# Side-chain chemistry at an antibody interface with a Nonomuraea acyl carrier protein

The site on this acyl carrier protein from Nonomuraea posed a mixed chemical problem. Exposed hydrophobic side chains lay among arginines and aspartates, so a binder had to cover nonpolar surface while leaving nearby charges solvated or paired. The binder was an antibody Fv, numbered here sequentially along each chain. All structures and outcomes came from a predictive model and may not reflect real binding.

Target sequence: MDELTTAVRAAWEQSLNVSVGDDADFFRLGGDSMKAITICAKVEESCQVRPRLRVLFDNPRFDAYVNAVSEIVREKRP

Starting design: VH: EVKLEESGGGLVQPGGSMKLSCAASGFQFSQLAYDWVRQSPEKGLEWVAEIEDKAFNYAIHYAESVKGRFTVSRDDSKSSVYLQMNSLRAEDTGIYYCSGFVMPYWGQGTLVTVSA VL: QVVLTQSPGIMSASPGEKVTITCSASSSIKHVYWFQQKPGTSPKLWIYSTSRLMSGVPARFRGSGSGTSYSLTISRMEAEDAATYYCQQYVGGRATFGGGTKLEIK

Predicted structure:
């Protein structure tokens, strides 16, 4: 979803303080556990579901993370 | 930065009980899932249990080898995780670590020895 | 339940040798994590998401694999690399570890 992708990119850019492309890797951009927690909170604010922190560690590439979050949102909204 | 410290280990007889504690500092404890992992020379690292945070209703999972004997819990107001171990067996002997697997933080471990 | 089988269980390598440690899964998994442990210390996350090095891990380390077959490679063994290495996977709220590979320096 374009709206979901936009919200998640904003969460990453705000937490990492850098521009984030589709192929960006969270940890290569200077991400750490604290920034990951911030991202999860911002995604919850925007998408009304809280992804587990493990989702980011398993999907550190931006496009993969967006896809994982999209699946979580679909499961919560029948 | 999260730091984890395990305590409560010691010597216990087979069939006995023991409660381990894991205290966290330097971070928002309540936003993490926590795992107990034990280590022995015979089996290496063995996952024991996980407790999720409030956002996931504190869901709990146990390894089959400890299910029904061990109970994991947490107290977010004290930044602590607990492992209640009952009906202990010699095979439960090992170093018990508290860890968040999605984070690179492990405690130093606490030794549990189950011996007559 | 997924079983991880590491090979070899123990090995020695001389400085400068290439080292390969394998981790085989009983069914297809998406990623493995690798932990390094030195005697008297707790395990450290070394490689995450199959191939990504944790901060501070020397570039001589490489992780690779997919499906049921994963490996950790050290291009040139150094004395400080002597340790026990564990692979780990996570699915459905449950983790499993491989049996470990003890790597010794000759």
């Amino acid at each position: 979803m374009d709206e979901l992708t936009t919200a998640v990119r904003a969460a990453w850019e705000q937490s990492l303080n850098v521009s984030v492309g589709d192929d960006a890797d969270f940890f290569r951009l200077g991400g750490d556990s604290m920034k990951a927690i911030t991202i999860c909170a911002k995604v919850e604010e925007s998408c009304q579901v809280r992804p587990r922190l493990r989702v980011l560690f398993d999907n550190p590439r931006f496009d993969a993370y967006v896809n994982a979050v999209s699946e979580i949102v679909r499961e919560k909204r029948p | 930065e999260v730091k984890l410290e395990e305590s409560g280990g010691g010597l216990v007889q087979p069939g006995g009980s023991m409660k381990l504690s894991c205290a966290a500092s330097g971070f928002q404890f309540s936003q993490l899932a926590y795992d107990w992992v034990r280590q022995s020379p015979e089996k290496g690292l063995e996952w024991v249990a996980e407790i999720e945070d409030k956002a996931f209703n504190y869901a709990i999972h146990y390894a089959e080898s400890v299910k029904g004997r061990f109970t994991v819990s947490r107290d977010d107001s004290k930044s602590s995780v607990y492992l209640q171990m009952n009906s202990l067996r010699a095979e439960d002997t090992g170093i018990y670590y508290c860890s968040g697997f999605v984070m690179p933080y492990w405690g130093q471990g606490t030794l549990v020895t189950v011996s007559a | 339940q997924v079983v991880l089988t590491q090979s070899p269980g123990i090995m020695s390598a001389s400085p400068g040798e290439k080292v390969t440690i394998t981790c085989s899964a009983s069914s297809s998994i998406k990623h493995v994590y690798w932990f390094q442990q030195k005697p008297g210390t707790s395990p450290k996350l070394w490689i995450y998401s199959t191939s990504r090095l944790m901060s501070g891990v020397p570039a001589r380390f490489r992780g690779s694999g997919s499906g049921t077959s994963y490996s950790l490679t050290i291009s040139r063994m150094e004395a400080e690399d002597a340790a026990t290495y564990y692979c780990q996977q996570y699915v459905g709220g449950r983790a499993t570890f491989g049996g470990g590979t003890k790597l010794e320096i000759k």

Each design was made from, and compared with, the best one so far, called the template.

## The heavy-chain loops and neighbouring CDR-L1

The first design changed heavy-chain Glu52 to Asp and heavy-chain Tyr105 to Phe. Glu52, in CDR-H2, had formed a salt bridge with target Arg52, while Tyr105, in CDR-H3, had grazed target Ser33. The variant was predicted to bind about as tightly as the template, which was retained. Asp52 kept the salt bridge and Phe105 made no lasting contact, suggesting that a shorter acid sufficed and the hydroxyl added little.

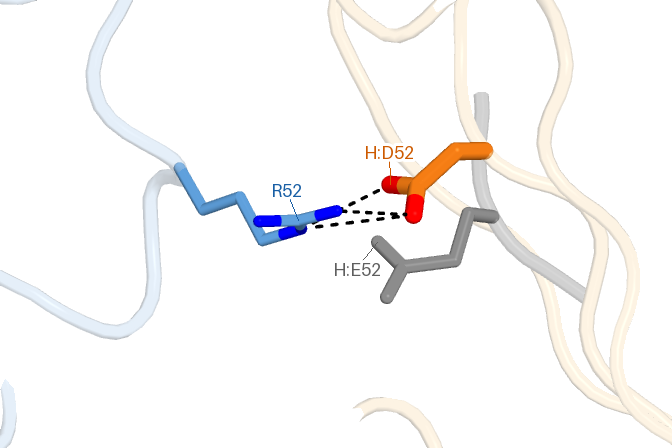
Heavy-chain Glu52 to Asp beside target Arg52, with the old side chain in gray, the new one in orange and the target in blue. Here and below, any dashes link polar atoms that lie close in one sampled model; the text goes by what most predictions agree on, which may be fewer bonds.

Heavy-chain Leu32 to Gly was paired with heavy-chain Phe101 to Tyr. Leu32, in CDR-H1, had rested against target Ile37, and Phe101, in CDR-H3, had just reached target Arg54. The prediction flagged a possible loss of affinity, and the pair was dropped. No reliable binding arrangement emerged, so contacts could not explain the result, although glycine may have loosened CDR-H1.

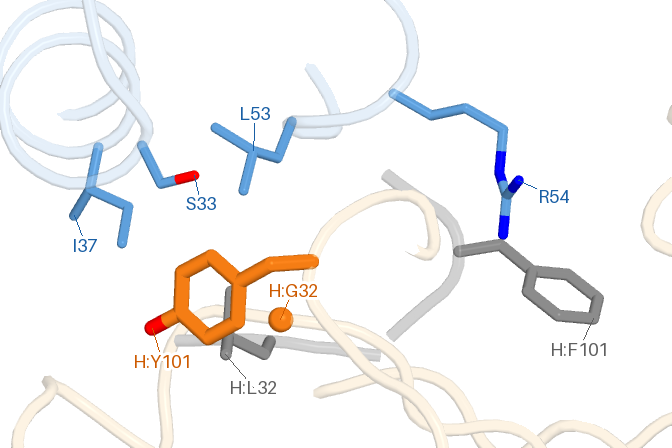
Heavy-chain Leu32 to Gly and Phe101 to Tyr, overlaid on the template's pose, with target Ser33, Ile37, Leu53 and Arg54.

The next mutations were heavy-chain Gln31 to Ile and light-chain Tyr33 to His. Gln31 had lain against target Ile37, and Tyr33, in CDR-L1, had hydrogen-bonded to target Asp58. Had the binder adopted both, the expected result would have been a loss of binding, so the template stood. This variant could not be placed with confidence either. Histidine may have been too short to reach the aspartate, but the mutations were not separated.

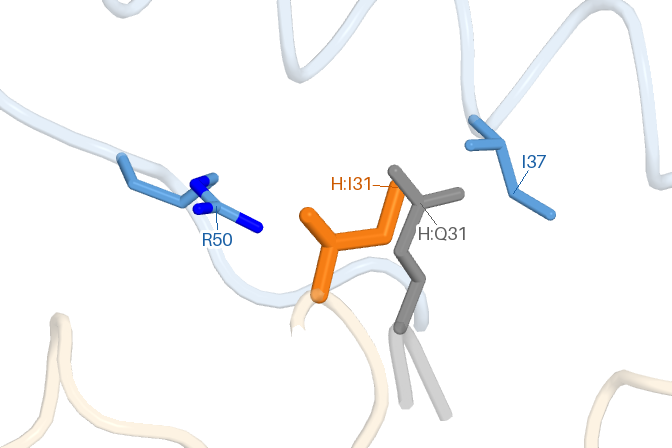
Heavy-chain Gln31 to Ile near target Ile37 and Arg50.

## The charged borders of the site

Light-chain Arg52 to Tyr was combined with light-chain Tyr90 to His. The arginine, in CDR-L2, had formed a salt bridge with target Asp25 and touched target Pro60, while lying near target Arg28. Tyr90, in CDR-L3, had leaned on target Arg54. Tighter binding was computed, and this design became the template.

Tyr52 covered target Asp25 and Pro60, and His90 stayed against target Arg54 while hydrogen-bonding to target Asp58. Light-chain Tyr33 also gained a bond to that aspartate's backbone. Relief of repulsion from target Arg28 and the added hydrogen bonding may together have outweighed the lost salt bridge.

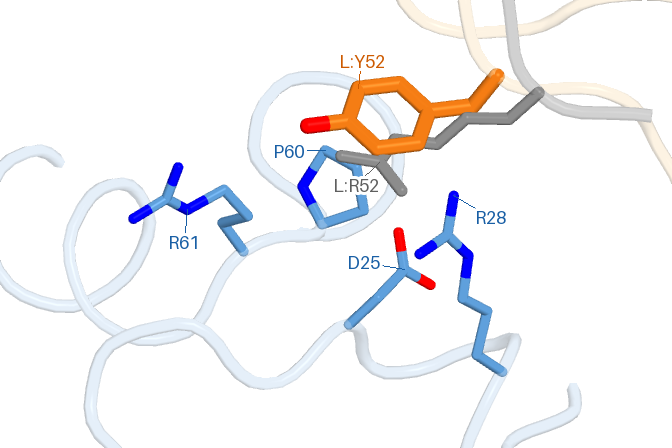
Light-chain Arg52 to Tyr among target Asp25, Arg28, Pro60 and Arg61.

The following design changed heavy-chain Phe56 to His and heavy-chain Pro104 to Ser. Phe56, in CDR-H2, had packed against target Arg50 and Arg52, whereas Pro104, in CDR-H3, had no stable contact. Predicted affinity increased greatly relative to the template, and both mutations were carried forward.

His56 preserved the packing and added a hydrogen bond to the backbone of target Arg50. Ser104 remained clear of the target, and light-chain Ser49 lost contact with target Pro60. A polar ring plausibly suited the arginine pair, though replacing proline could also have let CDR-H3 settle differently.

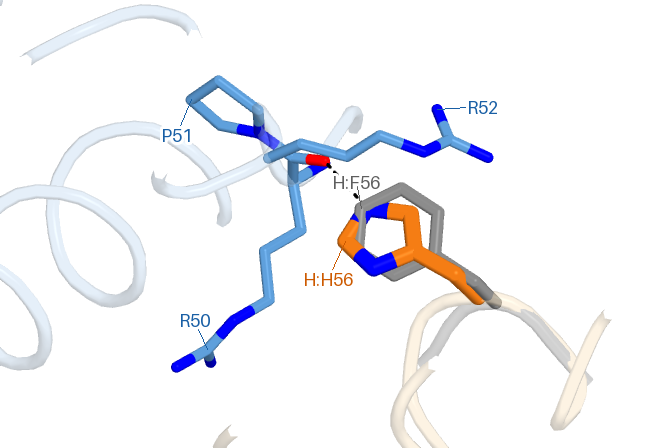
Heavy-chain Phe56 to His beside target Arg50, Pro51 and Arg52.

## CDR-H3 and the surface around target Phe57

Heavy-chain Phe101 to Arg was tested with heavy-chain Ser104 to Arg. In the new template, Phe101 sat among target Ser33, Ala36, Leu53 and Phe57, and Ser104 had no regular partner. The predicted effect was, in short, far worse, and neither mutation was kept. Arg101 retained only target Ser33, now with a hydrogen bond, and Arg104 found no steady contact. Light-chain Leu45 also parted from target Phe57. Exchanging a ring for a charge in this largely nonpolar patch was a likely cost.

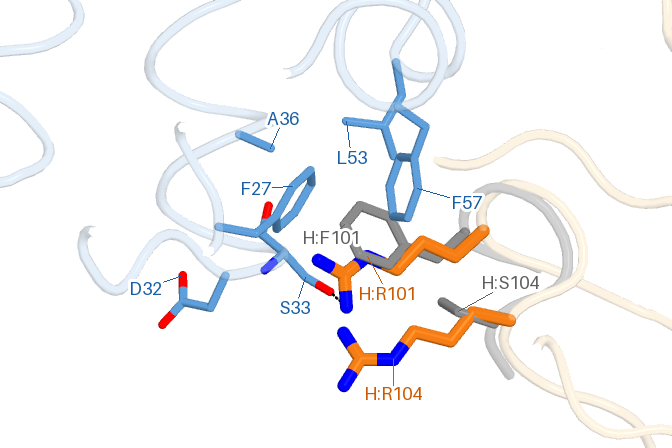
Heavy-chain Phe101 to Arg and Ser104 to Arg with target Phe27, Asp32, Ser33, Ala36, Leu53 and Phe57.

Heavy-chain Phe101 to Tyr then reappeared, alongside the reversion of light-chain His90 to Tyr. Phe101 had occupied the same patch, and His90 had packed against and hydrogen-bonded to target Arg54. The modelled complex was about as tight as that of the template, which stayed in place.

Tyr101 kept most of the packing and bonded to the backbone of target Ser33. Tyr90 lacked the histidine's hydrogen bond and light-chain Tyr52 left target Asp25, but heavy-chain Glu50 gained a salt bridge with target Arg54. These changes may have balanced. The tolerance of Tyr101 cast suspicion on heavy-chain Gly32 in the earlier loss, although the templates differed.

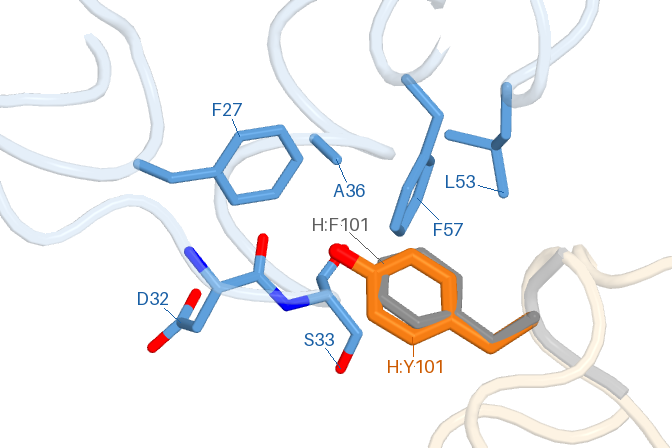
Heavy-chain Phe101 to Tyr with target Phe27, Asp32, Ser33, Ala36, Leu53 and Phe57.

Another design changed light-chain Tyr33 to Glu and light-chain Ser49 to Thr. Tyr33 had touched target Phe57 and bonded to the side chain and backbone of target Asp58, and Ser49, in CDR-L2, had bonded to the same backbone. The calculation flagged a possible large loss of affinity, and the design was set aside. Glu33 held no stable contact, Thr49 bonded instead to the backbone of target Phe57, and packing was lost elsewhere. The new carboxylate was probably repelled by target Asp58.

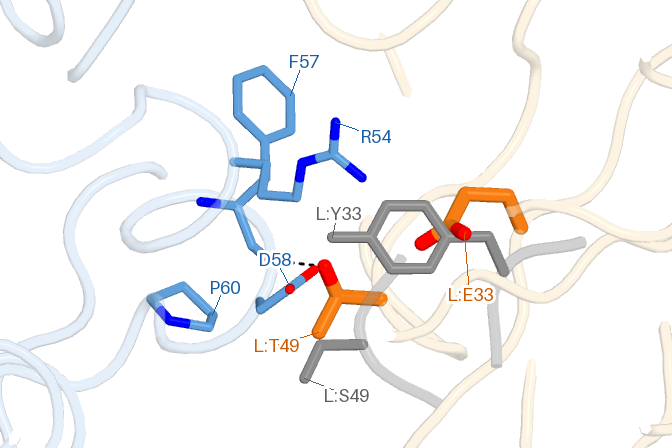
Light-chain Tyr33 to Glu and Ser49 to Thr near target Arg54, Phe57, Asp58 and Pro60.

Heavy-chain Val102 to Gln accompanied heavy-chain Ser104 to Gln. Val102 had nestled against target Leu53, Arg54 and Phe57, while Ser104 had no steady contact. Taking on the pair would, by prediction, have weakened binding, so it was not adopted. Gln102 lost target Leu53, and Gln104 only brushed target Phe57. Despite contacts gained elsewhere, a polar amide seemed a poorer match than valine for this surface.

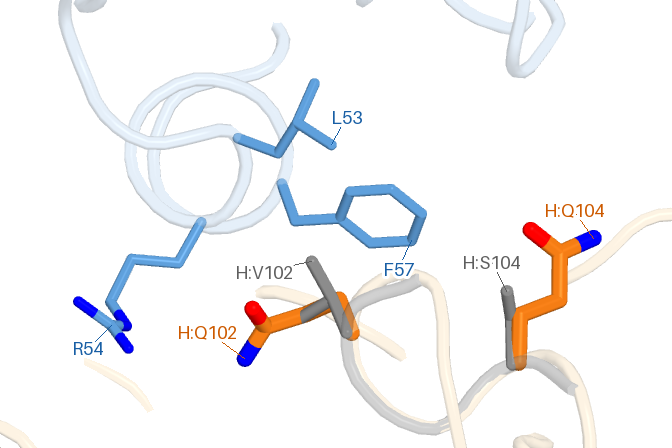
Heavy-chain Val102 to Gln and Ser104 to Gln with target Leu53, Arg54 and Phe57.

## The polar flanks and the helical face between them

Heavy-chain His56 to Asp was joined by light-chain His31 to Asn. His56 had contacted target Arg50 and Arg52, and His31 had lain against target Asp58 and bonded to its backbone. Weaker binding was computed, leaving the template unchanged. Asp56 formed a salt bridge with target Arg52 but lost target Arg50, and Asn31 scarcely reached target Asp58. The new charge pair apparently did not repay the lost ring packing and backbone bonds.

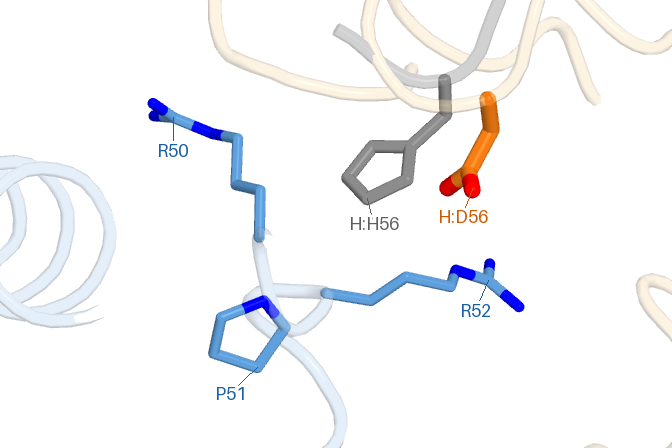
Heavy-chain His56 to Asp beside target Arg50, Pro51 and Arg52.

The next design combined heavy-chain Phe101 to Trp with heavy-chain Ser104 to Pro. Phe101 had covered target Ser33, Ala36, Leu53 and Phe57, with Ser104 off the interface. Against the template, modelled affinity fell sharply, and both were discarded. Trp101 lay against target Arg54 instead, Pro104 skimmed target Ser33, and heavy-chain Val102 lost target Leu53. The indole may have been too large, or proline may have reshaped the loop, since Phe101 had also missed this patch in the starting design, which had Pro104.

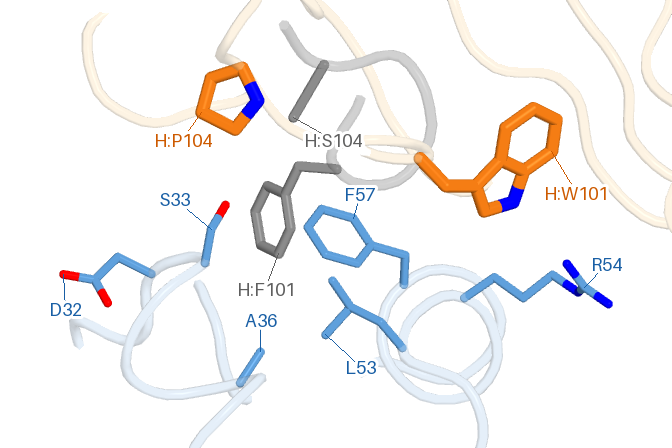
Heavy-chain Phe101 to Trp and Ser104 to Pro with target Asp32, Ser33, Ala36, Leu53, Arg54 and Phe57.

Heavy-chain Val102 to Leu was paired with light-chain Tyr33 to Ile. The valine had touched target Leu53, Arg54 and Phe57, and the tyrosine had engaged target Phe57 and Asp58. Put briefly, predicted binding was much worse, and the template stood. Leu102 kept valine's partners, whereas Ile33 merely grazed target Arg54. Lost hydrogen bonding to target Asp58 was the likelier cause, though leucine's bulk could have contributed.

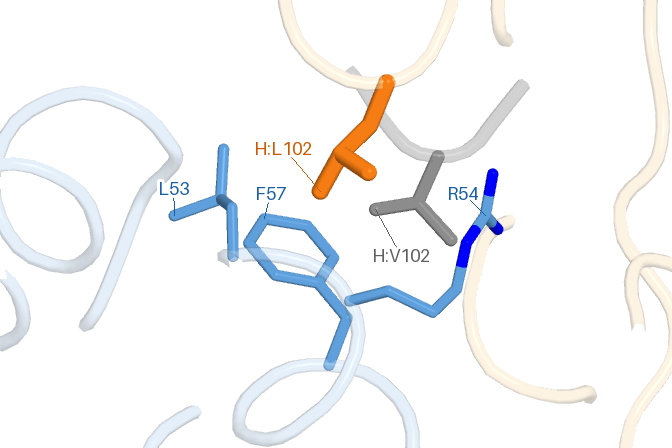
Heavy-chain Val102 to Leu with target Leu53, Arg54 and Phe57.

Heavy-chain His56 to Asp recurred with light-chain Ser49 to Glu. The original residues had bonded to the backbones of target Arg50 and Asp58, respectively. The variant was predicted to bind far less tightly than the template and was rejected. Its placement was too uncertain to assign contacts, but an acid near target Asp58 could have compounded the removal of His56.

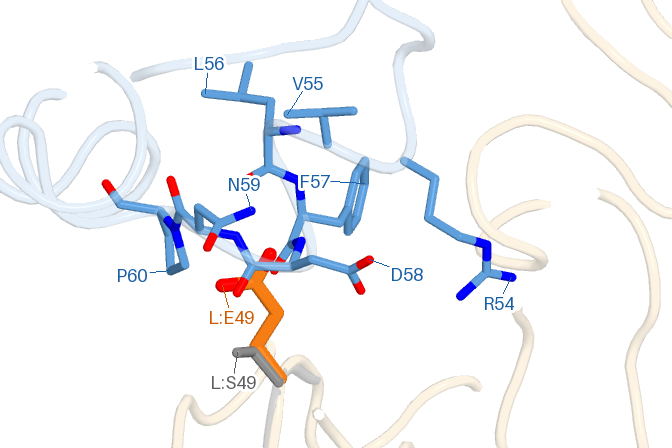
Light-chain Ser49 to Glu, overlaid on the template's pose, with target residues Arg54 through Pro60.

Heavy-chain Leu32 to Val came with light-chain Tyr33 to Arg. Leu32 had met target Ile37, and Tyr33 had met target Phe57 and Asp58. The prediction indicated possibly no change in affinity, and the template was kept. Val32 made only glancing contact with target Ile37, while Arg33 formed a salt bridge with target Asp58. Heavy-chain Phe101 picked up target Met34 and Ile37 as heavy-chain Gln28 lost them. Arginine's reach and charge plausibly substituted for tyrosine's hydrogen bonds.

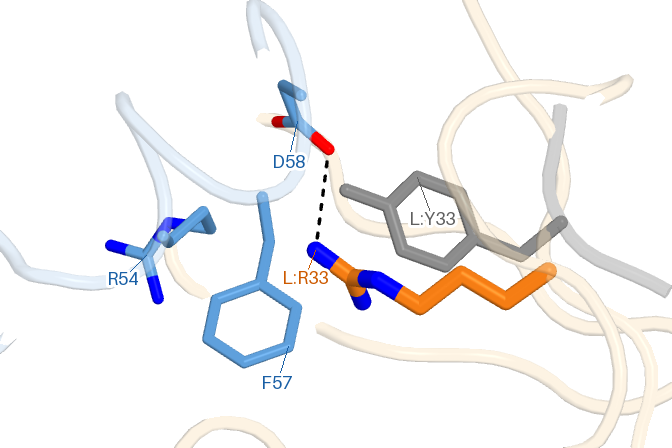
Light-chain Tyr33 to Arg near target Arg54, Phe57 and Asp58.

Heavy-chain Gln28 to Ile was combined with heavy-chain His56 to Ile. Gln28, in CDR-H1, had rested on target Met34 and Ile37, and His56 on target Arg50 and Arg52. Adopting both was expected to reduce binding, and neither was retained. Ile28 kept the same partners, but Ile56 touched only target Arg52. As with aspartate at this position, losing the packing and backbone bond at target Arg50 was a likely cost.

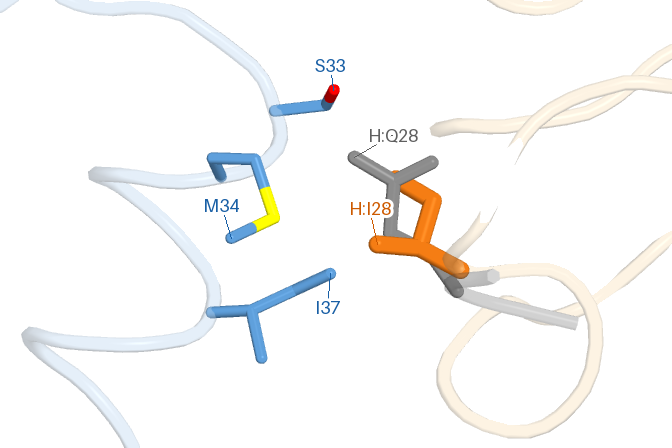
Heavy-chain Gln28 to Ile beside target Ser33, Met34 and Ile37.

## The whole interface

The best design carried heavy-chain Phe56 to His and Pro104 to Ser, with light-chain Arg52 to Tyr and Tyr90 to His. Its interface was modelled confidently, and its predicted binding was far better than that of the starting design.

Final design: VH: EVKLEESGGGLVQPGGSMKLSCAASGFQFSQLAYDWVRQSPEKGLEWVAEIEDKAHNYAIHYAESVKGRFTVSRDDSKSSVYLQMNSLRAEDTGIYYCSGFVMSYWGQGTLVTVSA VL: QVVLTQSPGIMSASPGEKVTITCSASSSIKHVYWFQQKPGTSPKLWIYSTSYLMSGVPARFRGSGSGTSYSLTISRMEAEDAATYYCQQHVGGRATFGGGTKLEIK

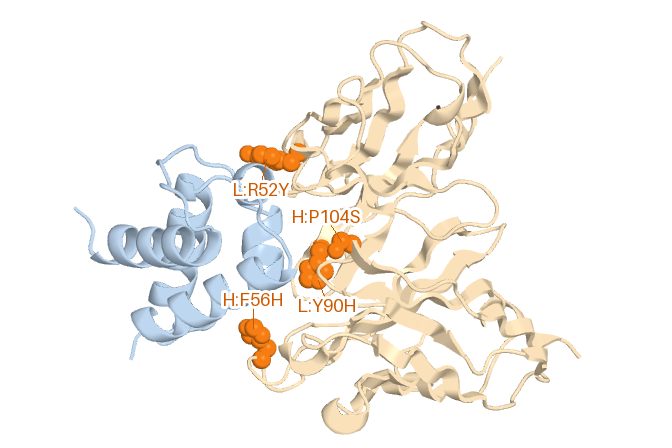
The final complex, with the target in pale blue, the binder in pale orange and side chains that differ from the start as orange spheres.

On the hydrophobic patch around target Leu53 and Phe57, the predictions favored Phe or Tyr at heavy-chain 101 and compact, nonpolar Val at 102, with Ser at 104 in the loop behind them. CDR-H1 covered target Met34 and Ile37. On one flank they favored His at heavy-chain 56, which could both pack against the target's arginines and bond to its backbone. On the other they favored a long hydrogen-bond donor for target Asp58, either Tyr or Arg at light-chain 33, supported by light-chain His31 and Ser49, with neutral light-chain Tyr52 over target Pro60.

The predictions disfavored designs with acids facing target Asp58, His or Ile at light-chain 33, Asp or Ile at heavy-chain 56, Arg or Trp at heavy-chain 101, Gln at heavy-chain 102, or Gly at heavy-chain 32. Because every design changed two residues, these preferences at single positions remained inferences.